# Exploring substitutions in a minibinder against an HxlR-type protein

The target is an HTH hxlR-type domain-containing protein from Alphaproteobacteria, a member of a helix-turn-helix family. Its binding site is largely helical and is approached by the first and third helices of an 81-residue minibinder. All structures and binding outcomes here are computed, not measured.

Target sequence: MRYAAGIFGDKWCFILLRDILLHGKRYYGEFLTSEEKISTNILANRLAHLEQTGMLTRHVDAQKKSKVFYLPTAKARALLPAFLNIMVWSTEHDAQTEAPDSFAKAMQQDPIKTVEYYQRQIDAADARCHSTSNS

Starting binder, the first lead: SDDAEREWARNLYNQLEENEDAFKELLKGVLGDDDDAEDMFNYIFAVLAAFVNADDDDDSEAARARLDALMRFLADLILGS

Modelled complex:
Amino acid sequence: MRYAAGIFGDKWCFILLRDILLHGKRYYGEFLTSEEKISTNILANRLAHLEQTGMLTRHVDAQKKSKVFYLPTAKARALLPAFLNIMVWSTEHDAQTEAPDSFAKAMQQDPIKTVEYYQRQIDAADARCHSTSNS
Amino acid sequence: SDDAEREWARNLYNQLEENEDAFKELLKGVLGDDDDAEDMFNYIFAVLAAFVNADDDDDSEAARARLDALMRFLADLILGS
């Protein structure tokens, strides 16, 4: 079984998707502010990988041409419920989890409404990117 | 409760199944190999299915222990601990 050799590998693609789906990060420089402190070489490589696999699209800012941002595709957005459910388990079974108490309560009371709330936050984060005004 | 946790596990199983390709690509990034990502994905399904389908107290305890270890691993990937 090959699992043991690979289990301690690179977490960066998960962390980047977490930041995109849950923390509204889109611009290249925003990913550098994560507490995990990803290096620029690793960041560029992992963003390219997520783009190549159809999780993200890469864009040049329409107003600040030196700025690049990334939007989640439908493929990446579809992972949101699974990410939220894995986080719920962590808030309920690992005392060291750093998620807000309000998150665990919201998922227990109405998981569908909570997923919809995060979907609206993703839409809002996308809308703040300076995409080209062509349709 | 045990019923709530089984429903949660069934939902997670279905969510991963519906998004198999996307989740495998994330696992490939961690594991570095398509075959290892496939094997890990199948292991995740087996653990969730065993927990959902456990039918006596001894099977339930073993399935729960494997589920807890798996979920801690997956949560660490997402939370970056």

Each trial substitutes binder residues in the current lead and is compared with that lead.

## Trial 1: Asp26 and Lys77

With aspartate in place of Leu26 and lysine in place of Leu77, the predicted effect on binding is strongly detrimental. Leu26, in helix 1, nestles among target Cys13, Phe14, Leu17, Met55 and Phe83. Leu77, in helix 3, rests on target Lys11 and Phe14. The variant has no reliable pose, plausibly because burying charge on this greasy surface is costly. The lead stays.

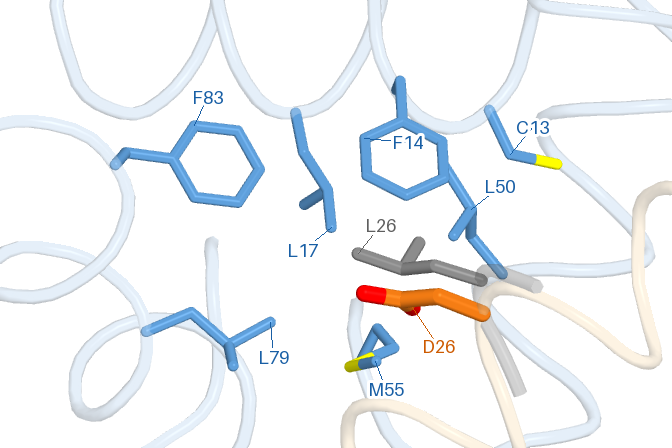
Asp26 (orange) and the former leucine (gray), overlaid on the earlier pose, with target residues (blue) including Phe14, Leu17 and Met55. In every panel, a dashed line is a polar contact in that particular model; the text goes by what most predictions agree on, which may be fewer bonds.

## Trial 2: Leu64 and Trp77

With leucine in place of Arg64 and tryptophan in place of Leu77, modelled affinity is lower than the current lead's. Leu64 reaches target Trp89, which the arginine did not, and Trp77 keeps the leucine's partners. However, binder Arg72 leaves Trp89, and binder Asn19 loses its hydrogen bond to the target. Added hydrophobic bulk may disturb the fit, and the pair is dropped.

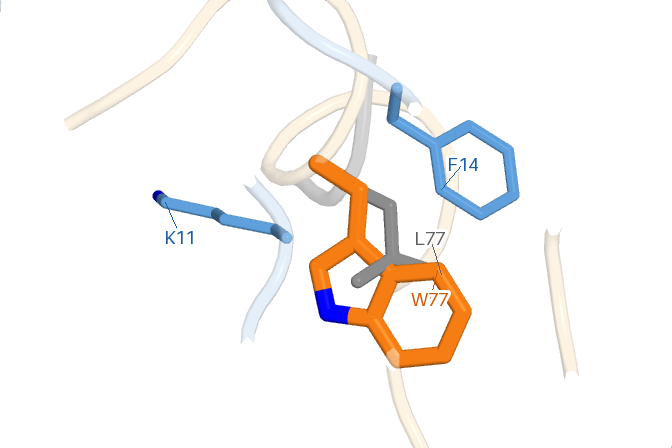
Tryptophan in place of Leu77, beside target Lys11 and Phe14.

## Trial 3: Lys26 and Lys27

Lysines in place of Leu26 and Leu27 are predicted to weaken binding greatly. Leu27 only grazes target Phe14, whereas Leu26 is well enclosed. No dependable pose emerges, suggesting that positive charge suits this patch no better than negative. The lead is unchanged.

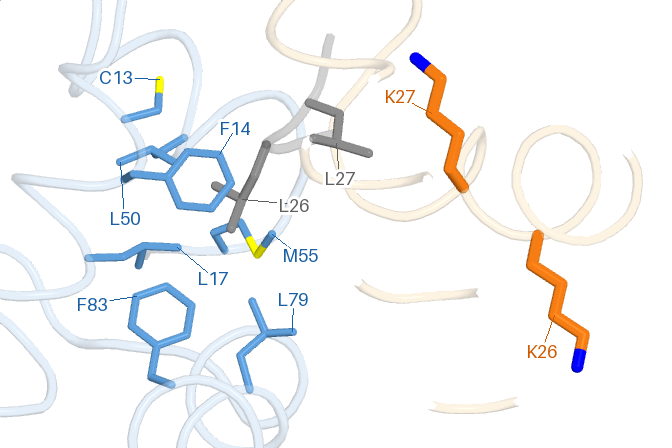
Lys26 and Lys27 overlaid on the earlier pose, with target Cys13, Phe14, Leu17 and Met55.

## Trial 4: Phe36 and Ile77

Phenylalanine in place of Asp36, with isoleucine in place of Leu77, seems to hurt predicted binding. Neither residue at position 36, in helix 2, steadily touches the target. Ile77 keeps target Phe14 but loses Lys11, while binder Leu26 slips off target Phe83. Isoleucine branches closer to the backbone and may fit less well, though Phe36 could act indirectly. Neither is kept.

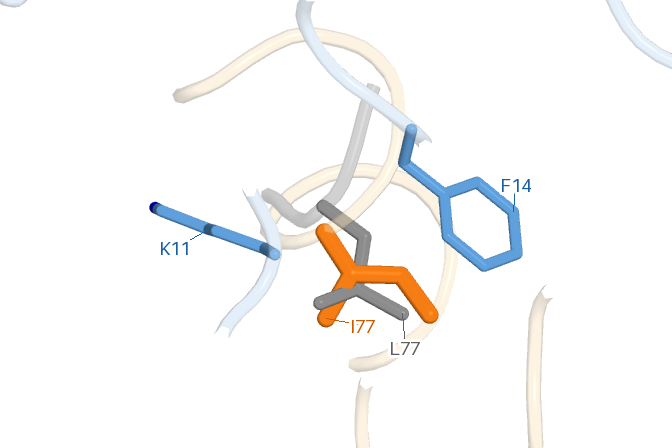
Isoleucine in place of Leu77, near target Lys11 and Phe14.

## Trial 5: Ser29 and Phe67

With serine in place of Gly29 and phenylalanine in place of Leu67, binding is predicted to be enhanced. Gly29 merely brushed target Asp10. Ser29 lies against target Cys13 and makes a backbone-to-backbone hydrogen bond with target Gly9. Phe67 reaches target Trp89, which the leucine did not steadily do. Either the new anchor or the aromatic packing could explain the gain, and both enter the current lead.

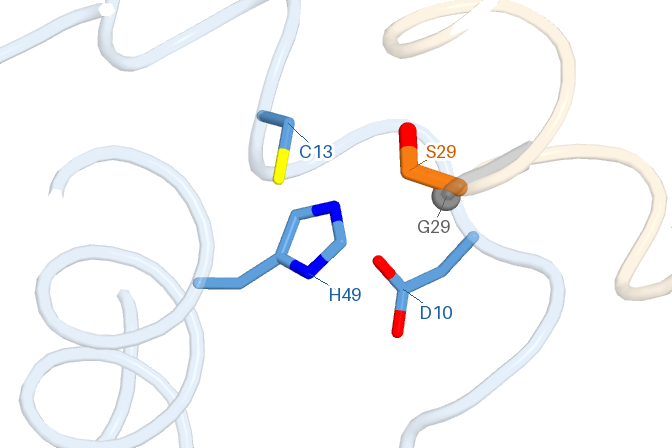
Serine in place of Gly29, with target Asp10, Cys13 and His49.

## Trial 6: Met12 and His72

With methionine in place of Leu12 and histidine in place of Arg72, the computed effect on binding is severely detrimental. Leu12 lay on target Ala82 and Ile86, and Arg72 on target Trp89. Methionine is more flexible than leucine and histidine shorter than arginine, but without a trustworthy pose the cause remains open. The lead stands.

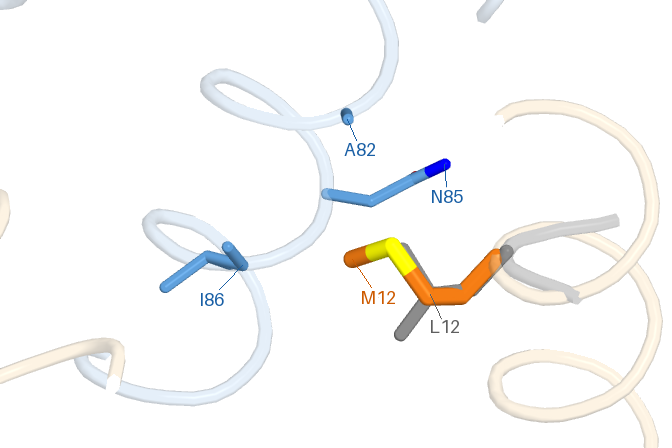
Methionine in place of Leu12, near target Ala82, Asn85 and Ile86.

## Trial 7: Asn12 and Lys16

With asparagine in place of Leu12 and lysine in place of Leu16, expected affinity is far below the current lead's. Leu12 covers target Ala82 and Ile86, and Leu16 skims Ala82. The variant finds no convincing pose. Polar side chains probably suit this nonpolar surface poorly and may also destabilize the binder. Both are discarded.

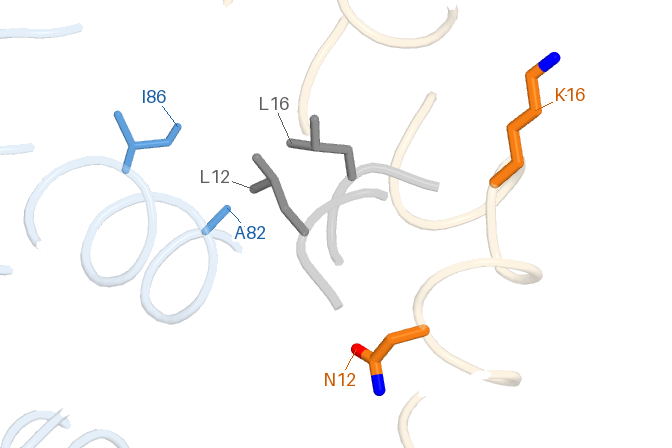
Asn12 and Lys16 overlaid on the earlier pose, beside target Ala82 and Ile86.

## Trial 8: Ala19 and Val78

Alanine in place of Asn19, with valine in place of Ile78, is predicted to strengthen binding. Ala19 gives up a hydrogen bond to the backbone of target Ala78 but touches both Ala78 and Leu79. Val78 loses the isoleucine's packing and backbone hydrogen bond with target Arg18, keeps Phe83 and Ile86, and adds Phe14. Binder Leu16 also settles onto target Ala82. Smaller side chains may let the helices seat more snugly, outweighing the lost hydrogen bonds. Both join the current lead.

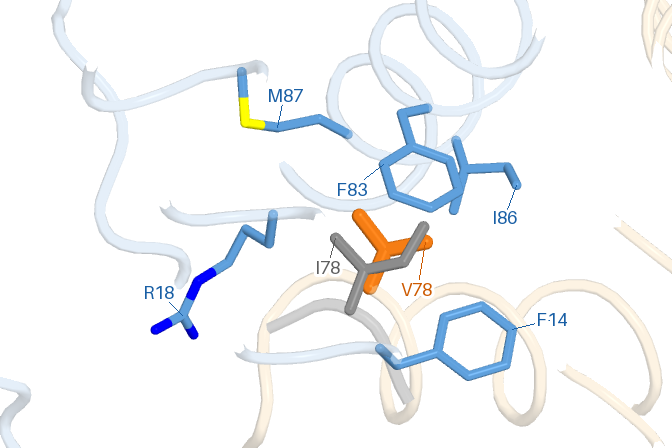
Valine in place of Ile78, among target Phe14, Arg18, Phe83 and Ile86.

## Trial 9: Phe8 and Gln81

Phenylalanine in place of Trp8, with glutamine in place of Ser81, seems not to matter for predicted binding. Phe8 preserves packing on target Asn85 and Trp89 but cannot hydrogen-bond to Asn85. At the binder's tail, Gln81 gains a backbone hydrogen bond with target Lys11. These changes may cancel or both be minor. The lead stays.

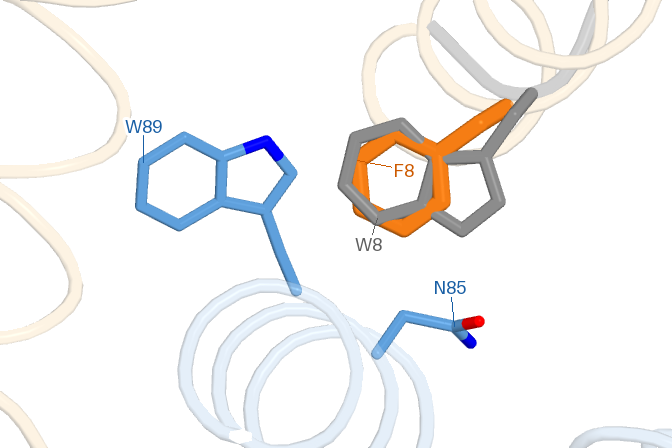
Phenylalanine in place of Trp8, against target Asn85 and Trp89.

## Trial 10: Met23 and Pro34

With methionine in place of Phe23 and proline in place of Asp34, modelled binding is maintained. Met23 keeps target Leu79 and adds Phe14, while Pro34 newly touches target Ile7. Meanwhile, binder Leu26 leaves target Phe83, and binder Val78 leaves target Phe14. Packing appears redistributed rather than improved, and neither is adopted.

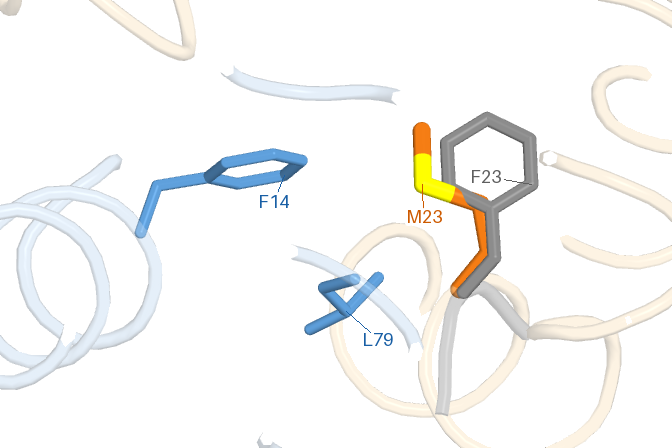
Methionine in place of Phe23, with target Phe14 and Leu79.

## Trial 11: Pro21 and Asn68

With proline in place of Asp21 and asparagine in place of Asp68, the predicted effect on binding is neutral. Before and after, these positions only graze target Lys75 and Trp89, respectively, so their charges probably contribute little. Binder Ser29 loses its bond to target Gly9 without evident cost. The lead is retained.

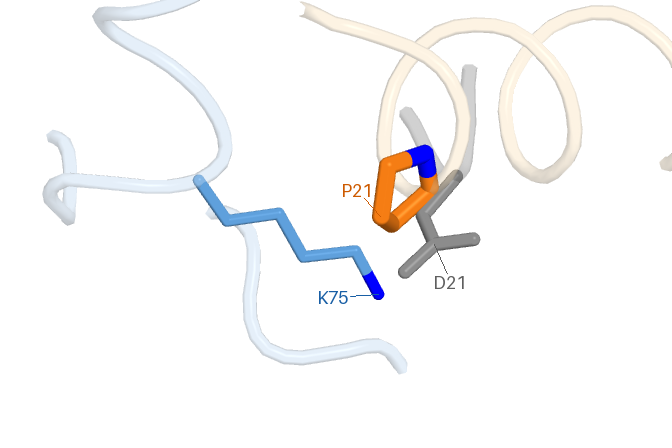
Proline in place of Asp21, near target Lys75.

## Trial 12: Asn25 and Asn30

With asparagines in place of Glu25 and Val30, computed affinity is much lower than the current lead's. They keep their contacts with target Thr53 and Phe14, respectively, and add hydrogen bonds to the backbones of Thr53 and Asp10. However, binder Ser29 loses its backbone bonds to target Gly9 and Asp10, and binder Leu26 leaves target Met55. The new bonds may come at the price of displacing helix 1 and putting a polar group against Phe14. Neither is kept.

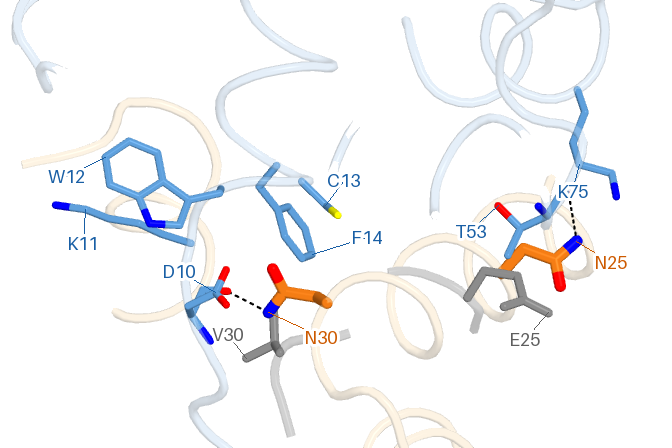
Asn25 and Asn30, with target residues including Asp10, Phe14 and Thr53.

## Trial 13: Ile12 and Val22

Isoleucine in place of Leu12, with valine in place of Ala22, is predicted to weaken binding sharply. Ile12 shifts from target Ala82 to Asn85, while Val22 keeps the alanine's partners, target Met55, Lys75 and Leu79. Binder Leu26 loses target Leu79 and Phe83, although binder Glu5 reaches target His93. The branched side chains may lever helix 1 out of position. The lead stands.

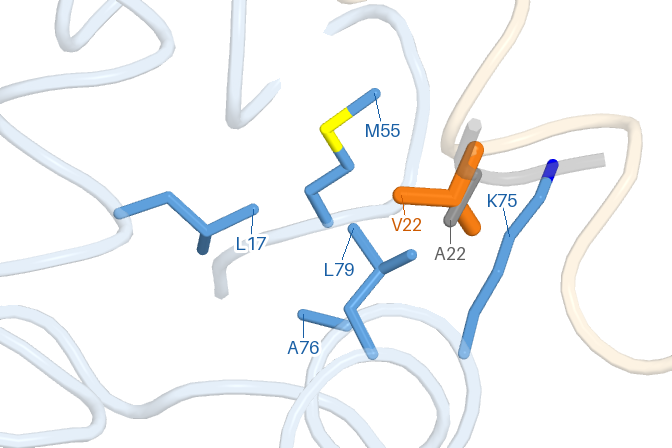
Valine in place of Ala22, among target Met55, Lys75 and Leu79.

## Trial 14: Pro21 and Gly28

Proline in place of Asp21, with glycine in place of Lys28, appears to make no difference to predicted binding. Pro21 now rests on target Lys75, which also forms a salt bridge with binder Glu25. Position 28 has no steady contact either way. The backbone bond to target Gly9 passes from binder Ser29 to Val30. These peripheral changes seem to add little and are not carried forward.

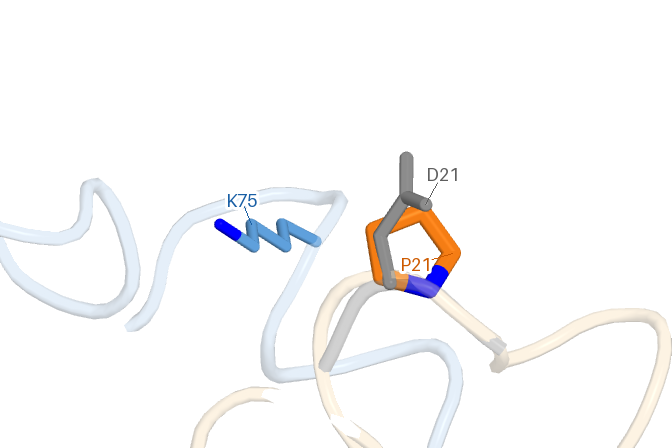
Proline in place of Asp21, beside target Lys75.

## Trial 15: Met26 and Pro77

With methionine in place of Leu26 and proline in place of Leu77, modelled binding is greatly reduced. Both leucines pack against target Phe14, and the variant has no reliable pose. Proline lacks a backbone NH and may break helix 3, so this result cannot show whether methionine alone would fit. The lead stays.

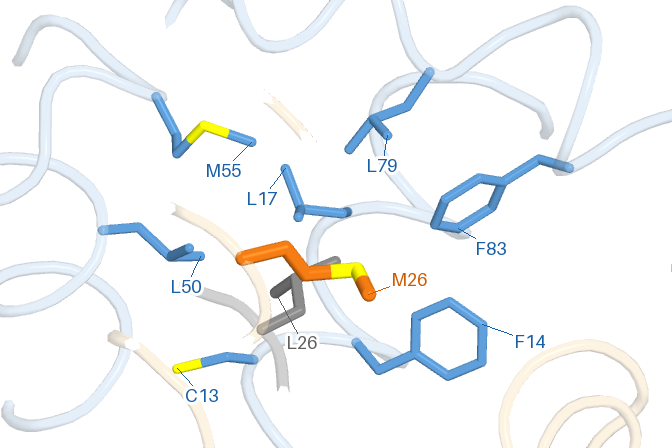
Methionine in place of Leu26, with target Phe14, Leu17, Met55 and Phe83.

## Trial 16: Trp25 and Tyr78

With tryptophan in place of Glu25 and tyrosine in place of Val78, the predicted effect on binding is strongly detrimental. Trp25 extends beyond target Thr53 to Cys13, His49 and Leu50. Tyr78 keeps valine's partners, regains target Arg18 and hydrogen-bonds to the backbone of target Phe83, while binder Leu79 loses target Met87. Crowding is possible, but the contacts do not explain so large a drop. Both are dropped.

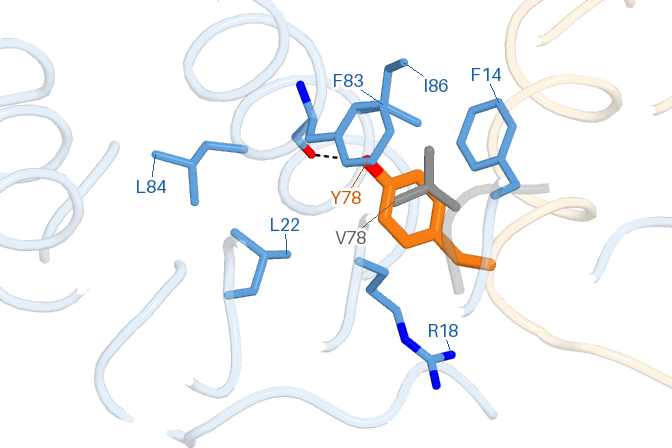
Tyrosine in place of Val78, among target Phe14, Arg18, Phe83 and Ile86.

## The best design and what the target wants

The best design is the lead from trial 8, carrying Ala19, Ser29, Phe67 and Val78. It is predicted to bind far better than the starting binder, with a confidently modelled interface.

Final sequence: SDDAEREWARNLYNQLEEAEDAFKELLKSVLGDDDDAEDMFNYIFAVLAAFVNADDDDDSEAARARFDALMRFLADLVLGS

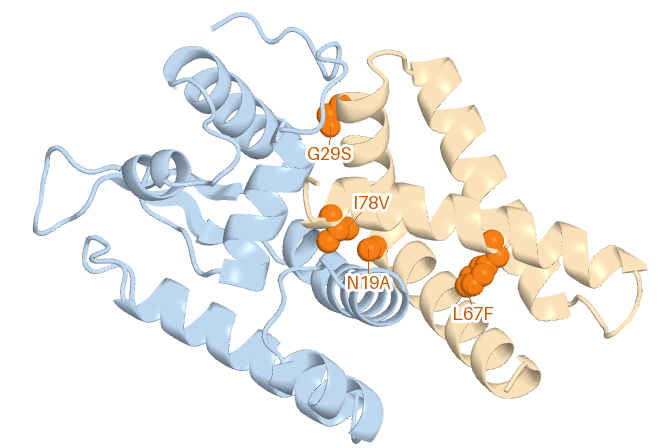
The final complex, with the target pale blue, the binder pale orange and the substituted side chains as orange spheres.

The predictions favor a close-fitting hydrophobic interface, although paired substitutions leave individual contributions uncertain. Binder Leu26 fills the patch around target Phe14, Leu17, Met55 and Phe83, while binder Val30, Leu77 and Val78 also cover Phe14. Binder Leu12 rests on target Ala82. Every variant replacing Leu12, Leu26 or Leu77 fares worse in prediction, so leucine is the safest choice at each.

Small side chains are favored at binder positions 19, 22 and 78, with serine at 29 beside the target's Gly9–Asp10 loop. Target Trp89 is covered by binder Met71, Arg72 and an aromatic residue at position 8. Binder Phe67 remains, though its contact with Trp89 does not persist in the final model. Binder positions 21, 28, 34, 68 and 81 appear tolerant.

The predictions argue against charged or polar groups on the hydrophobic patches, extra bulk at close contacts, and proline at binder position 77. New hydrogen bonds or broader contacts are not enough on their own, and seem especially unhelpful when they cost Leu26 its packing.